# Edits to a minibinder against UPF0102 protein CJ255_10935

A surface that combines an exposed strand edge, a largely nonpolar helix face and scattered arginines makes competing demands on a partner. Backbone groups need hydrogen bonds, hydrocarbon needs shelter from water, and charges need solvent or a counterion. UPF0102 protein CJ255_10935, from Chloroflexota, poses this problem to a 66-residue minibinder.

Target sequence: MSGANTPLARRNLGLCGEAAAAAHLRRAGWHIIARNWRCSVGEIDLIAQRGGLLAFVEVRTRRAGMLQGPSPEESITPTKARRLVTLAYSYLEAAAIPPDSLWRIDLIAVELDYSGRVVRLTQIEHAVEGET

Starting binder: MTLEEFERLAREIREAVAAGKIPRELPAKEPSSERRGKNGRERIYHYTKEESLALNLPFVERQLRQ

Structure prediction before any mutation:
């Protein structure tokens, strides 16, 4: 173990943010279907369902206090957007989800203070428009 | 997150649970603001300290398991 010598080394900030996003969704009535779902082309951070709606959720995590520049949660590059759509269709096929099922791609940005507490959470619903 | 940060967070959660300040079944949090953003509908949530600890609880519990 180097430096921090814990399972909570710097990389674990993302795991903390993803867990917080999942907890937020559960309080809003979502059922978490999967975390870190992987296929040959990548990974979906969270997959959640509420009623007849399936959400594929991209989670971004950062420390609070990075206030310079435009809000990162408001932009998804076209390349990232296409990747997210490809991942969503991969899940729909792998899980045999009916083709007329409702789904969307959301972004959740989690801001943590230096104690790891959630200061702010921003959810962008329909963050990526699907082709259909 | 450092070990010291995690241990402080775990202690705060443990204390809040003992004081009955983290109920397991909470109603949905209402957003502090909503607006149409550049990429869809944006909802912003600001959490109080106890609410924030409730969001952190599953992560801390998972990290403490052997």

The binder's second strand pairs with the target's strand edge, while its second helix lies across the target's helix face and a neighbouring loop. All structures and binding outcomes here are computer predictions, not measurements. Each candidate is made from the running best, initially the starting binder. Residues belong to the binder unless marked as the target's.

## E to Y at position 42, Y to L at 45, F to W at 59

Next to the running best, the Y42/L45/W59 candidate is predicted to bind worse. Originally, strand residues E42 and Y45 rest against target T122/I124 and H24/L121 respectively, while helical F59 covers target L15, C16 and A19. The candidate cannot be placed reliably, leaving the cause unresolved.

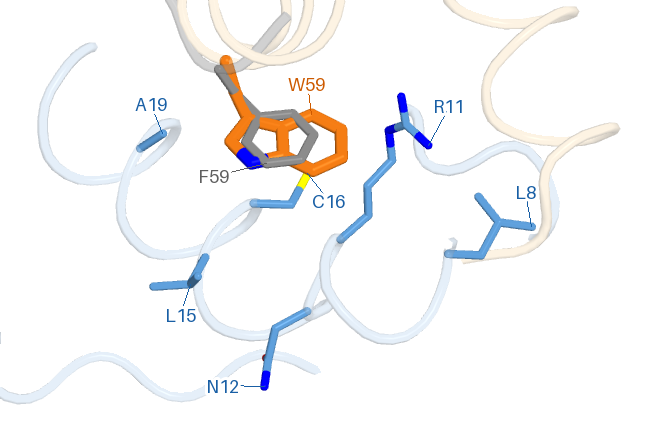
F to W at position 59 near target L15, C16 and A19, with the old side chain gray, the new orange and target residues blue. The close-ups each come from a single predicted structure, whose polar contacts are dashed; the text goes by what most predictions agree on, which may be fewer bonds.

## E to L at position 5, E to Y at 12

On a computed first look, L5 with Y12 seems to hurt binding greatly. Both original glutamates sit in the first helix, forming salt bridges with target R63 and R117 respectively. No dependable pose emerges, but neutral replacements cannot supply that charge pairing.

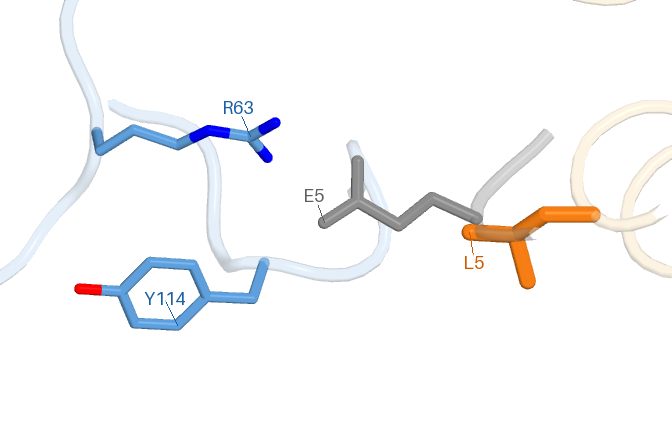
E to L at position 5, overlaid on the earlier pose beside target R63 and Y114.

## L to P at position 26, R to E at 62

Predicted binding, given P26 and E62, rises. The loop proline keeps leucine's contact with target R27. In the second helix, E62 turns a like-charge encounter with target R35 into a salt bridge, a plausible though unisolated source of the gain. Both edits are carried forward.

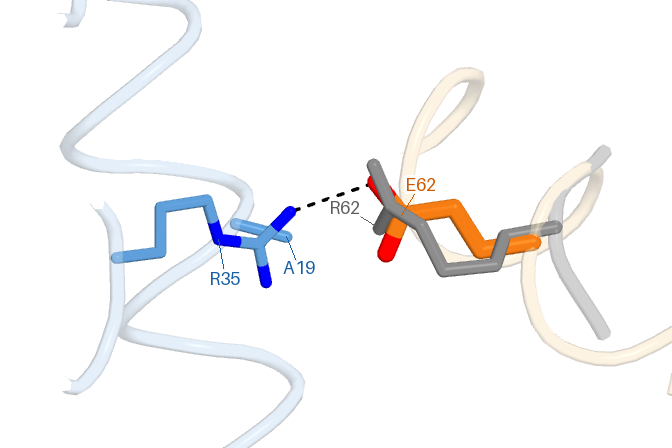
R to E at position 62, with target A19 and R35.

## E to P at position 5, F to Y at 59

By the model's reckoning, the P5/Y59 candidate is a weaker binder than the running best. Y59 preserves phenylalanine's contacts, whereas P5 trades the salt bridge with target R63 for contact with target Y114. Proline, lacking an amide hydrogen, may also unsettle the helix.

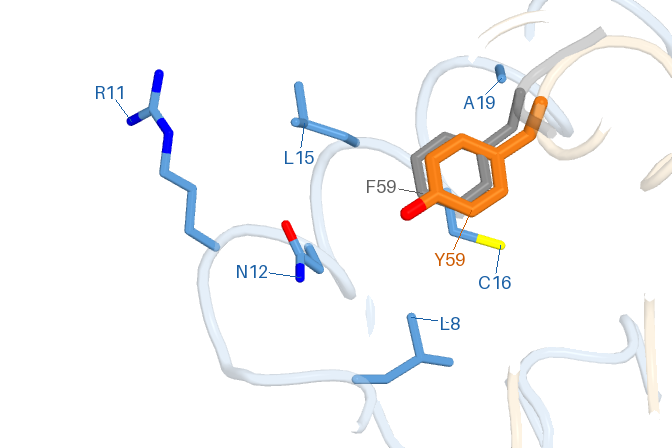
F to Y at position 59, with target L15, C16 and A19.

## E to F at position 5, A to D at 28, N to I at 39

Compared with the running best, the F5/D28/I39 candidate is expected to bind far worse. F5 also exchanges target R63 for Y114, while the loop edits leave their contacts much as before. Y47 loses its hydrogen bonds to target H24 and V119, so the damage may extend to the strand.

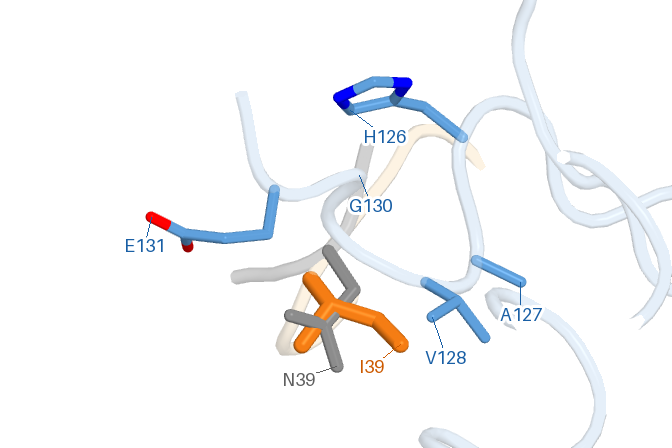
N to I at position 39, with target H126, A127 and V128.

## L to Y at position 55, F to V at 59

In the model, Y55 with V59 seems to hurt binding badly. L55 nestles among target A20, A23, H24 and V118; tyrosine, perhaps too large for that niche, meets target R27 instead. The shorter V59 gives up target L15 and C16, and E5 loses its salt bridge.

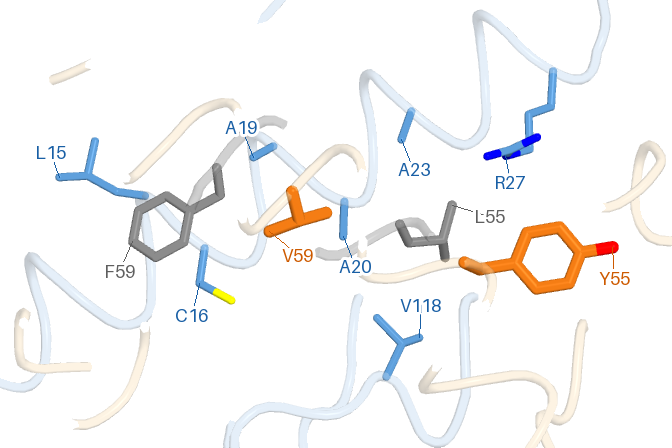
L to Y at position 55 and F to V at 59, with target A19, A20 and R27.

## M to F at position 1, A to V at 28

With F1 and V28, computed binding drops. M1 touches target C16, and phenylalanine adds target A9, L13, L112 and G116, while V28 remains peripheral. Although F59 loses target A19, the contacts do not clearly explain the decline.

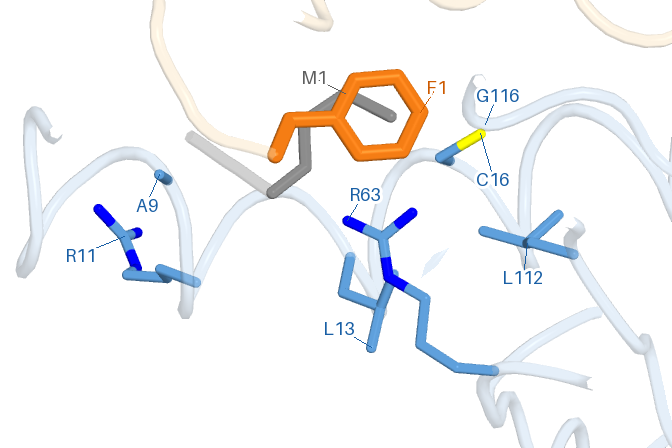
M to F at position 1, with target L13, C16, L112 and G116.

## L to I at position 3, Q to A at 63

The model rates the I3/A63 candidate a weaker binder than the running best. Both original helical residues only graze the target. I3 gains contact with target A9, but E62 loses its bridge to target R35, which may outweigh it.

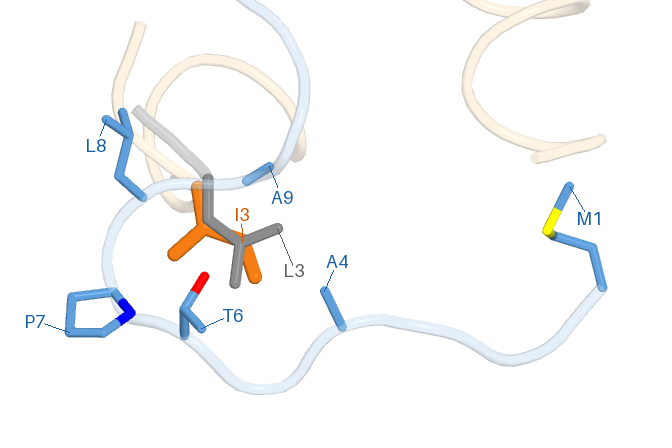
L to I at position 3, with target L8 and A9.

## N to L at position 39, Y to F at 45, E to D at 62

Beside the running best, the L39/F45/D62 candidate is predicted to bind worse. Loop position 39 moves from target A127 to I76 and I124, and F45 keeps tyrosine's contacts. D62 retains the charge but loses target R35, possibly because aspartate is a methylene shorter.

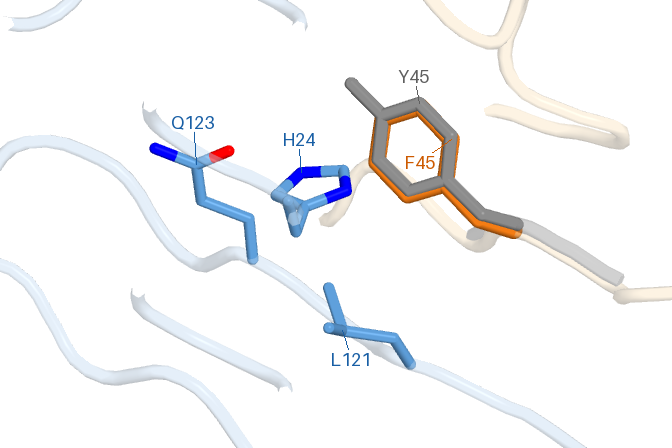
Y to F at position 45, with target H24, L121 and Q123.

## P to V at position 27, E to D at 42, F to Y at 59

Together, V27, D42 and Y59 seem to hurt modelled binding. V27 stays marginal in its loop and Y59 keeps its contacts, but D42 withdraws from target T122. Y47 also loses its backbone bond to target V119, suggesting a loosened strand despite new bonds elsewhere.

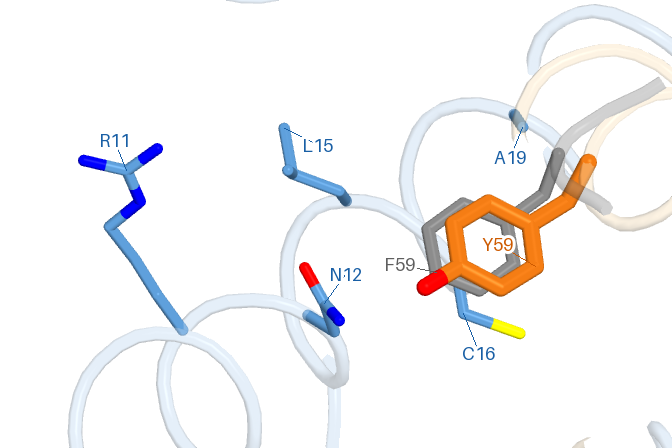
F to Y at position 59, with target L15, C16 and A19.

## E to D at position 5, E to Q at 62

Predicted binding, given D5 and Q62, drops. Aspartate maintains the salt bridge with target R63, whereas neutral glutamine merely brushes target R35. The lost charge pair at position 62 is the likelier cause.

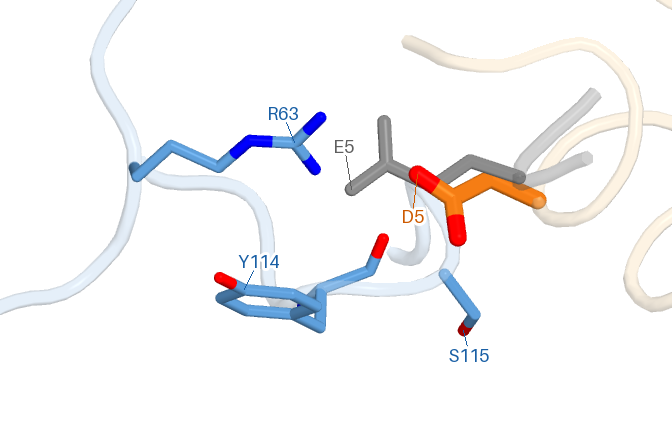
E to D at position 5, with target R63, Y114 and S115.

## F to H at position 6, E to Y at 12

By the model's estimate, the H6/Y12 candidate is a far weaker binder than the running best. In the first helix, F6 lies against target L8 and E12 pairs with target R117. The candidate has no trustworthy pose, like the earlier one containing Y12, which casts suspicion on that edit without isolating it.

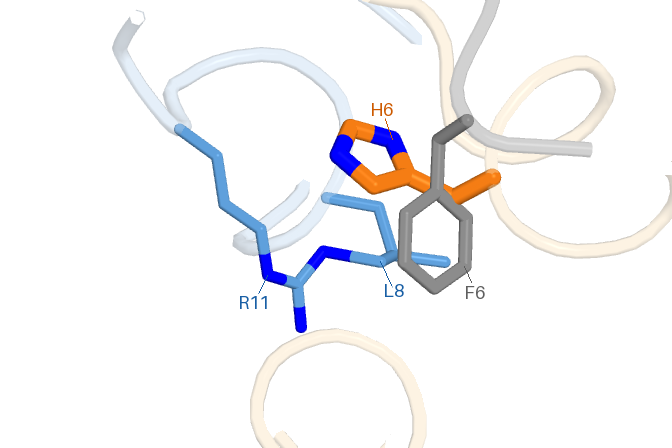
F to H at position 6, overlaid on the earlier pose beside target L8 and R11.

## E to K at position 30, N to Q at 56, F to Y at 59

Next to the running best, the K30/Q56/Y59 candidate is predicted to bind far better. From the second helix, N56 hydrogen-bonds to the backbone of target G116; the longer Q56 also reaches the backbone of target V118 and lies against target R117 and V118.

Loop position 30 makes no lasting contact before or after, and Y59 keeps target C16 and A19 but loses L15. Glutamine's reach is therefore the most apparent explanation, although its effect is not separated from the others. All three edits are carried forward.

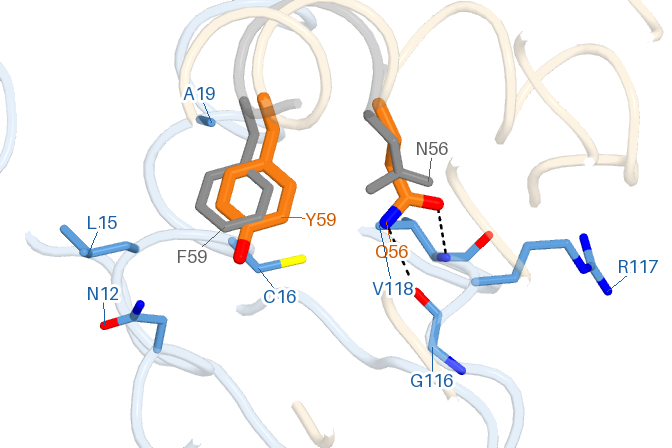
N to Q at position 56 and F to Y at 59, with target C16, A19, G116, R117 and V118.

## R to F at position 36, G to A at 40, S to D at 52

As modelled, F36, A40 and D52 seem to hurt binding severely. Position 36, in the first strand, stays off the target, and loop position 40 only skims it. Helical D52 keeps serine's bond to the backbone of target V118, but Q56 loses its own, suggesting that the larger, charged aspartate disturbs its neighbour.

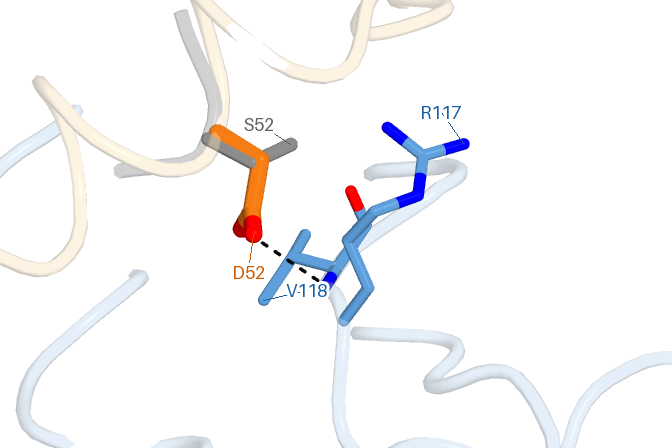
S to D at position 52, with target R117 and V118.

## R to F at position 41, L to K at 55

Expected binding, given F41 and K55, drops sharply. R41 pairs through its backbone with target E125, and L55 fills a mostly nonpolar niche. Burying lysine there is probably costly, though the candidate yields no reliable structure to check.

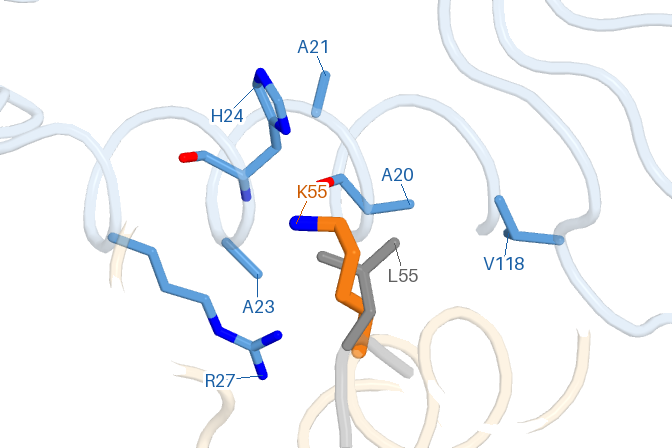
L to K at position 55, overlaid on the earlier pose among target A20, A23, H24 and V118.

## K to L at position 38, Y to L at 47, L to N at 55

The model judges the L38/L47/N55 candidate a far weaker binder than the running best. Loop position 38 remains unengaged. L47 preserves strand pairing but loses tyrosine's hydrogen bond to target H24 and contact with target V118. N55 retains only target A20, bonding to its backbone. Both edits uncover target V118, which may explain the loss.

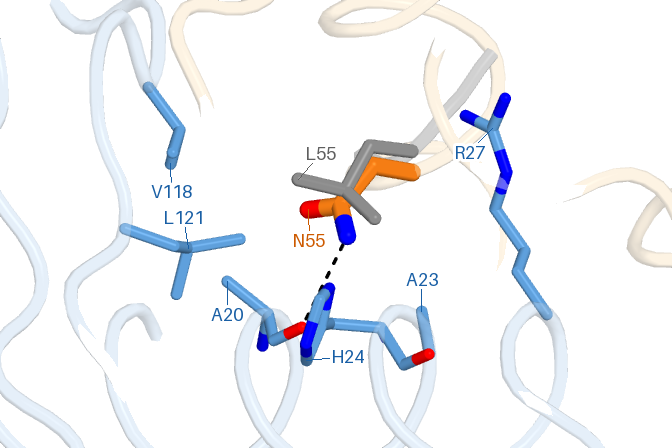
L to N at position 55, with target A20, A23, H24 and V118.

## F to L at position 6, R to M at 36, G to S at 40

Against the running best, the L6/M36/S40 candidate is predicted to bind about equally well. L6 relinquishes target L8, M36 stays unengaged and S40 remains peripheral. New hydrogen bonds from N39 to target H126 and E129 may compensate. The edits are not kept.

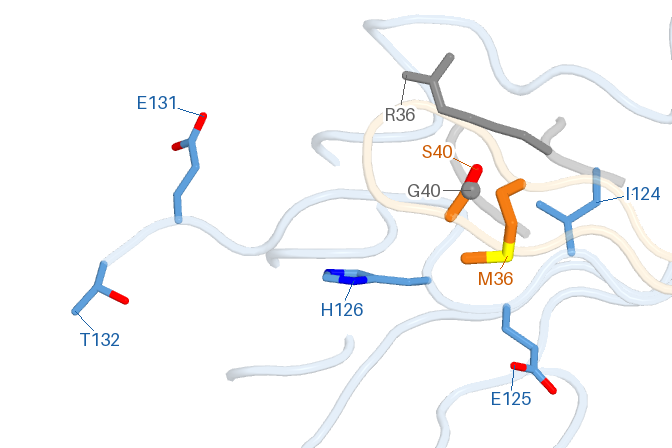
R to M at position 36 and G to S at 40, with target I124, E125 and H126.

## N to D at position 39, Y to F at 45

In the prediction, D39 with F45 seems binding-neutral. Position 39, previously in glancing contact, now places a negative charge near target E129 without evident net cost. F45 retains target H24 and L121, suggesting that tyrosine's hydroxyl is dispensable here. The running best is unchanged.

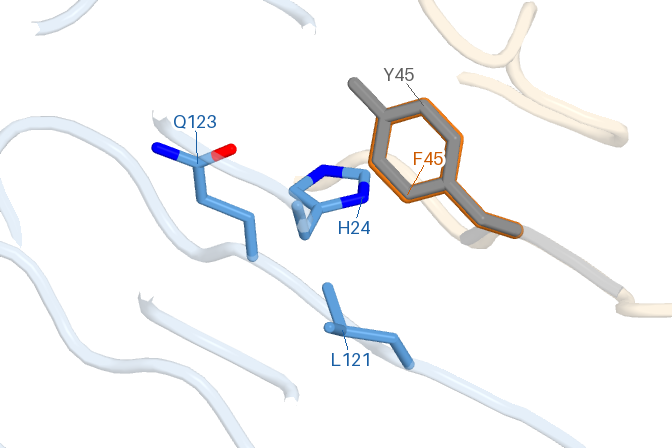
Y to F at position 45, with target H24, L121 and Q123.

## The resulting design and what the target favors

The overall best carries L to P at position 26, E to K at 30, N to Q at 56, F to Y at 59 and R to E at 62. It is predicted to bind far better than the starting binder, with a confidently modelled interface.

Final binder: MTLEEFERLAREIREAVAAGKIPREPPAKKPSSERRGKNGRERIYHYTKEESLALQLPYVEEQLRQ

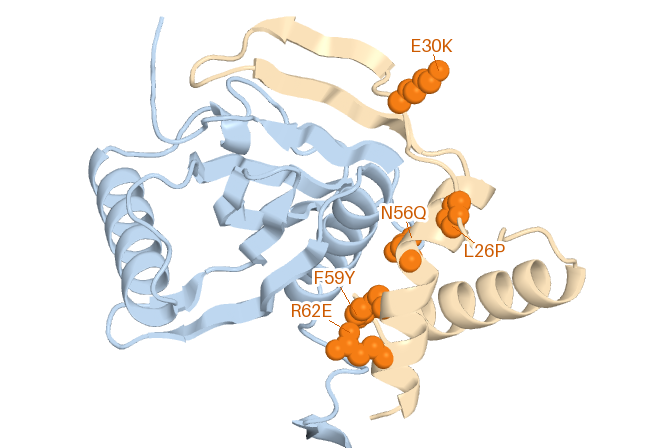
The final complex, with the target pale blue, the binder pale orange and side chains that differ from the start as orange spheres.

Because the edits come in groups, preferences at single positions remain inferences. The predictions favor a strand whose backbone at positions 41, 43, 45 and 47 pairs with target E125, Q123, L121 and V119, with an aromatic ring at 45 and tyrosine at 47. In the second helix, they favor a small serine at 52, nonpolar leucine at 55, glutamine reaching the target backbone at 56, and phenylalanine or tyrosine at 59.

Around this core, they favor acidic side chains at 5, 12 and 62, facing target arginines, although of these salt bridges only that of E5 appears in the final model. They disfavor candidates that neutralize these acids, put aspartate at 52, or place a bulky, polar or charged residue at 55.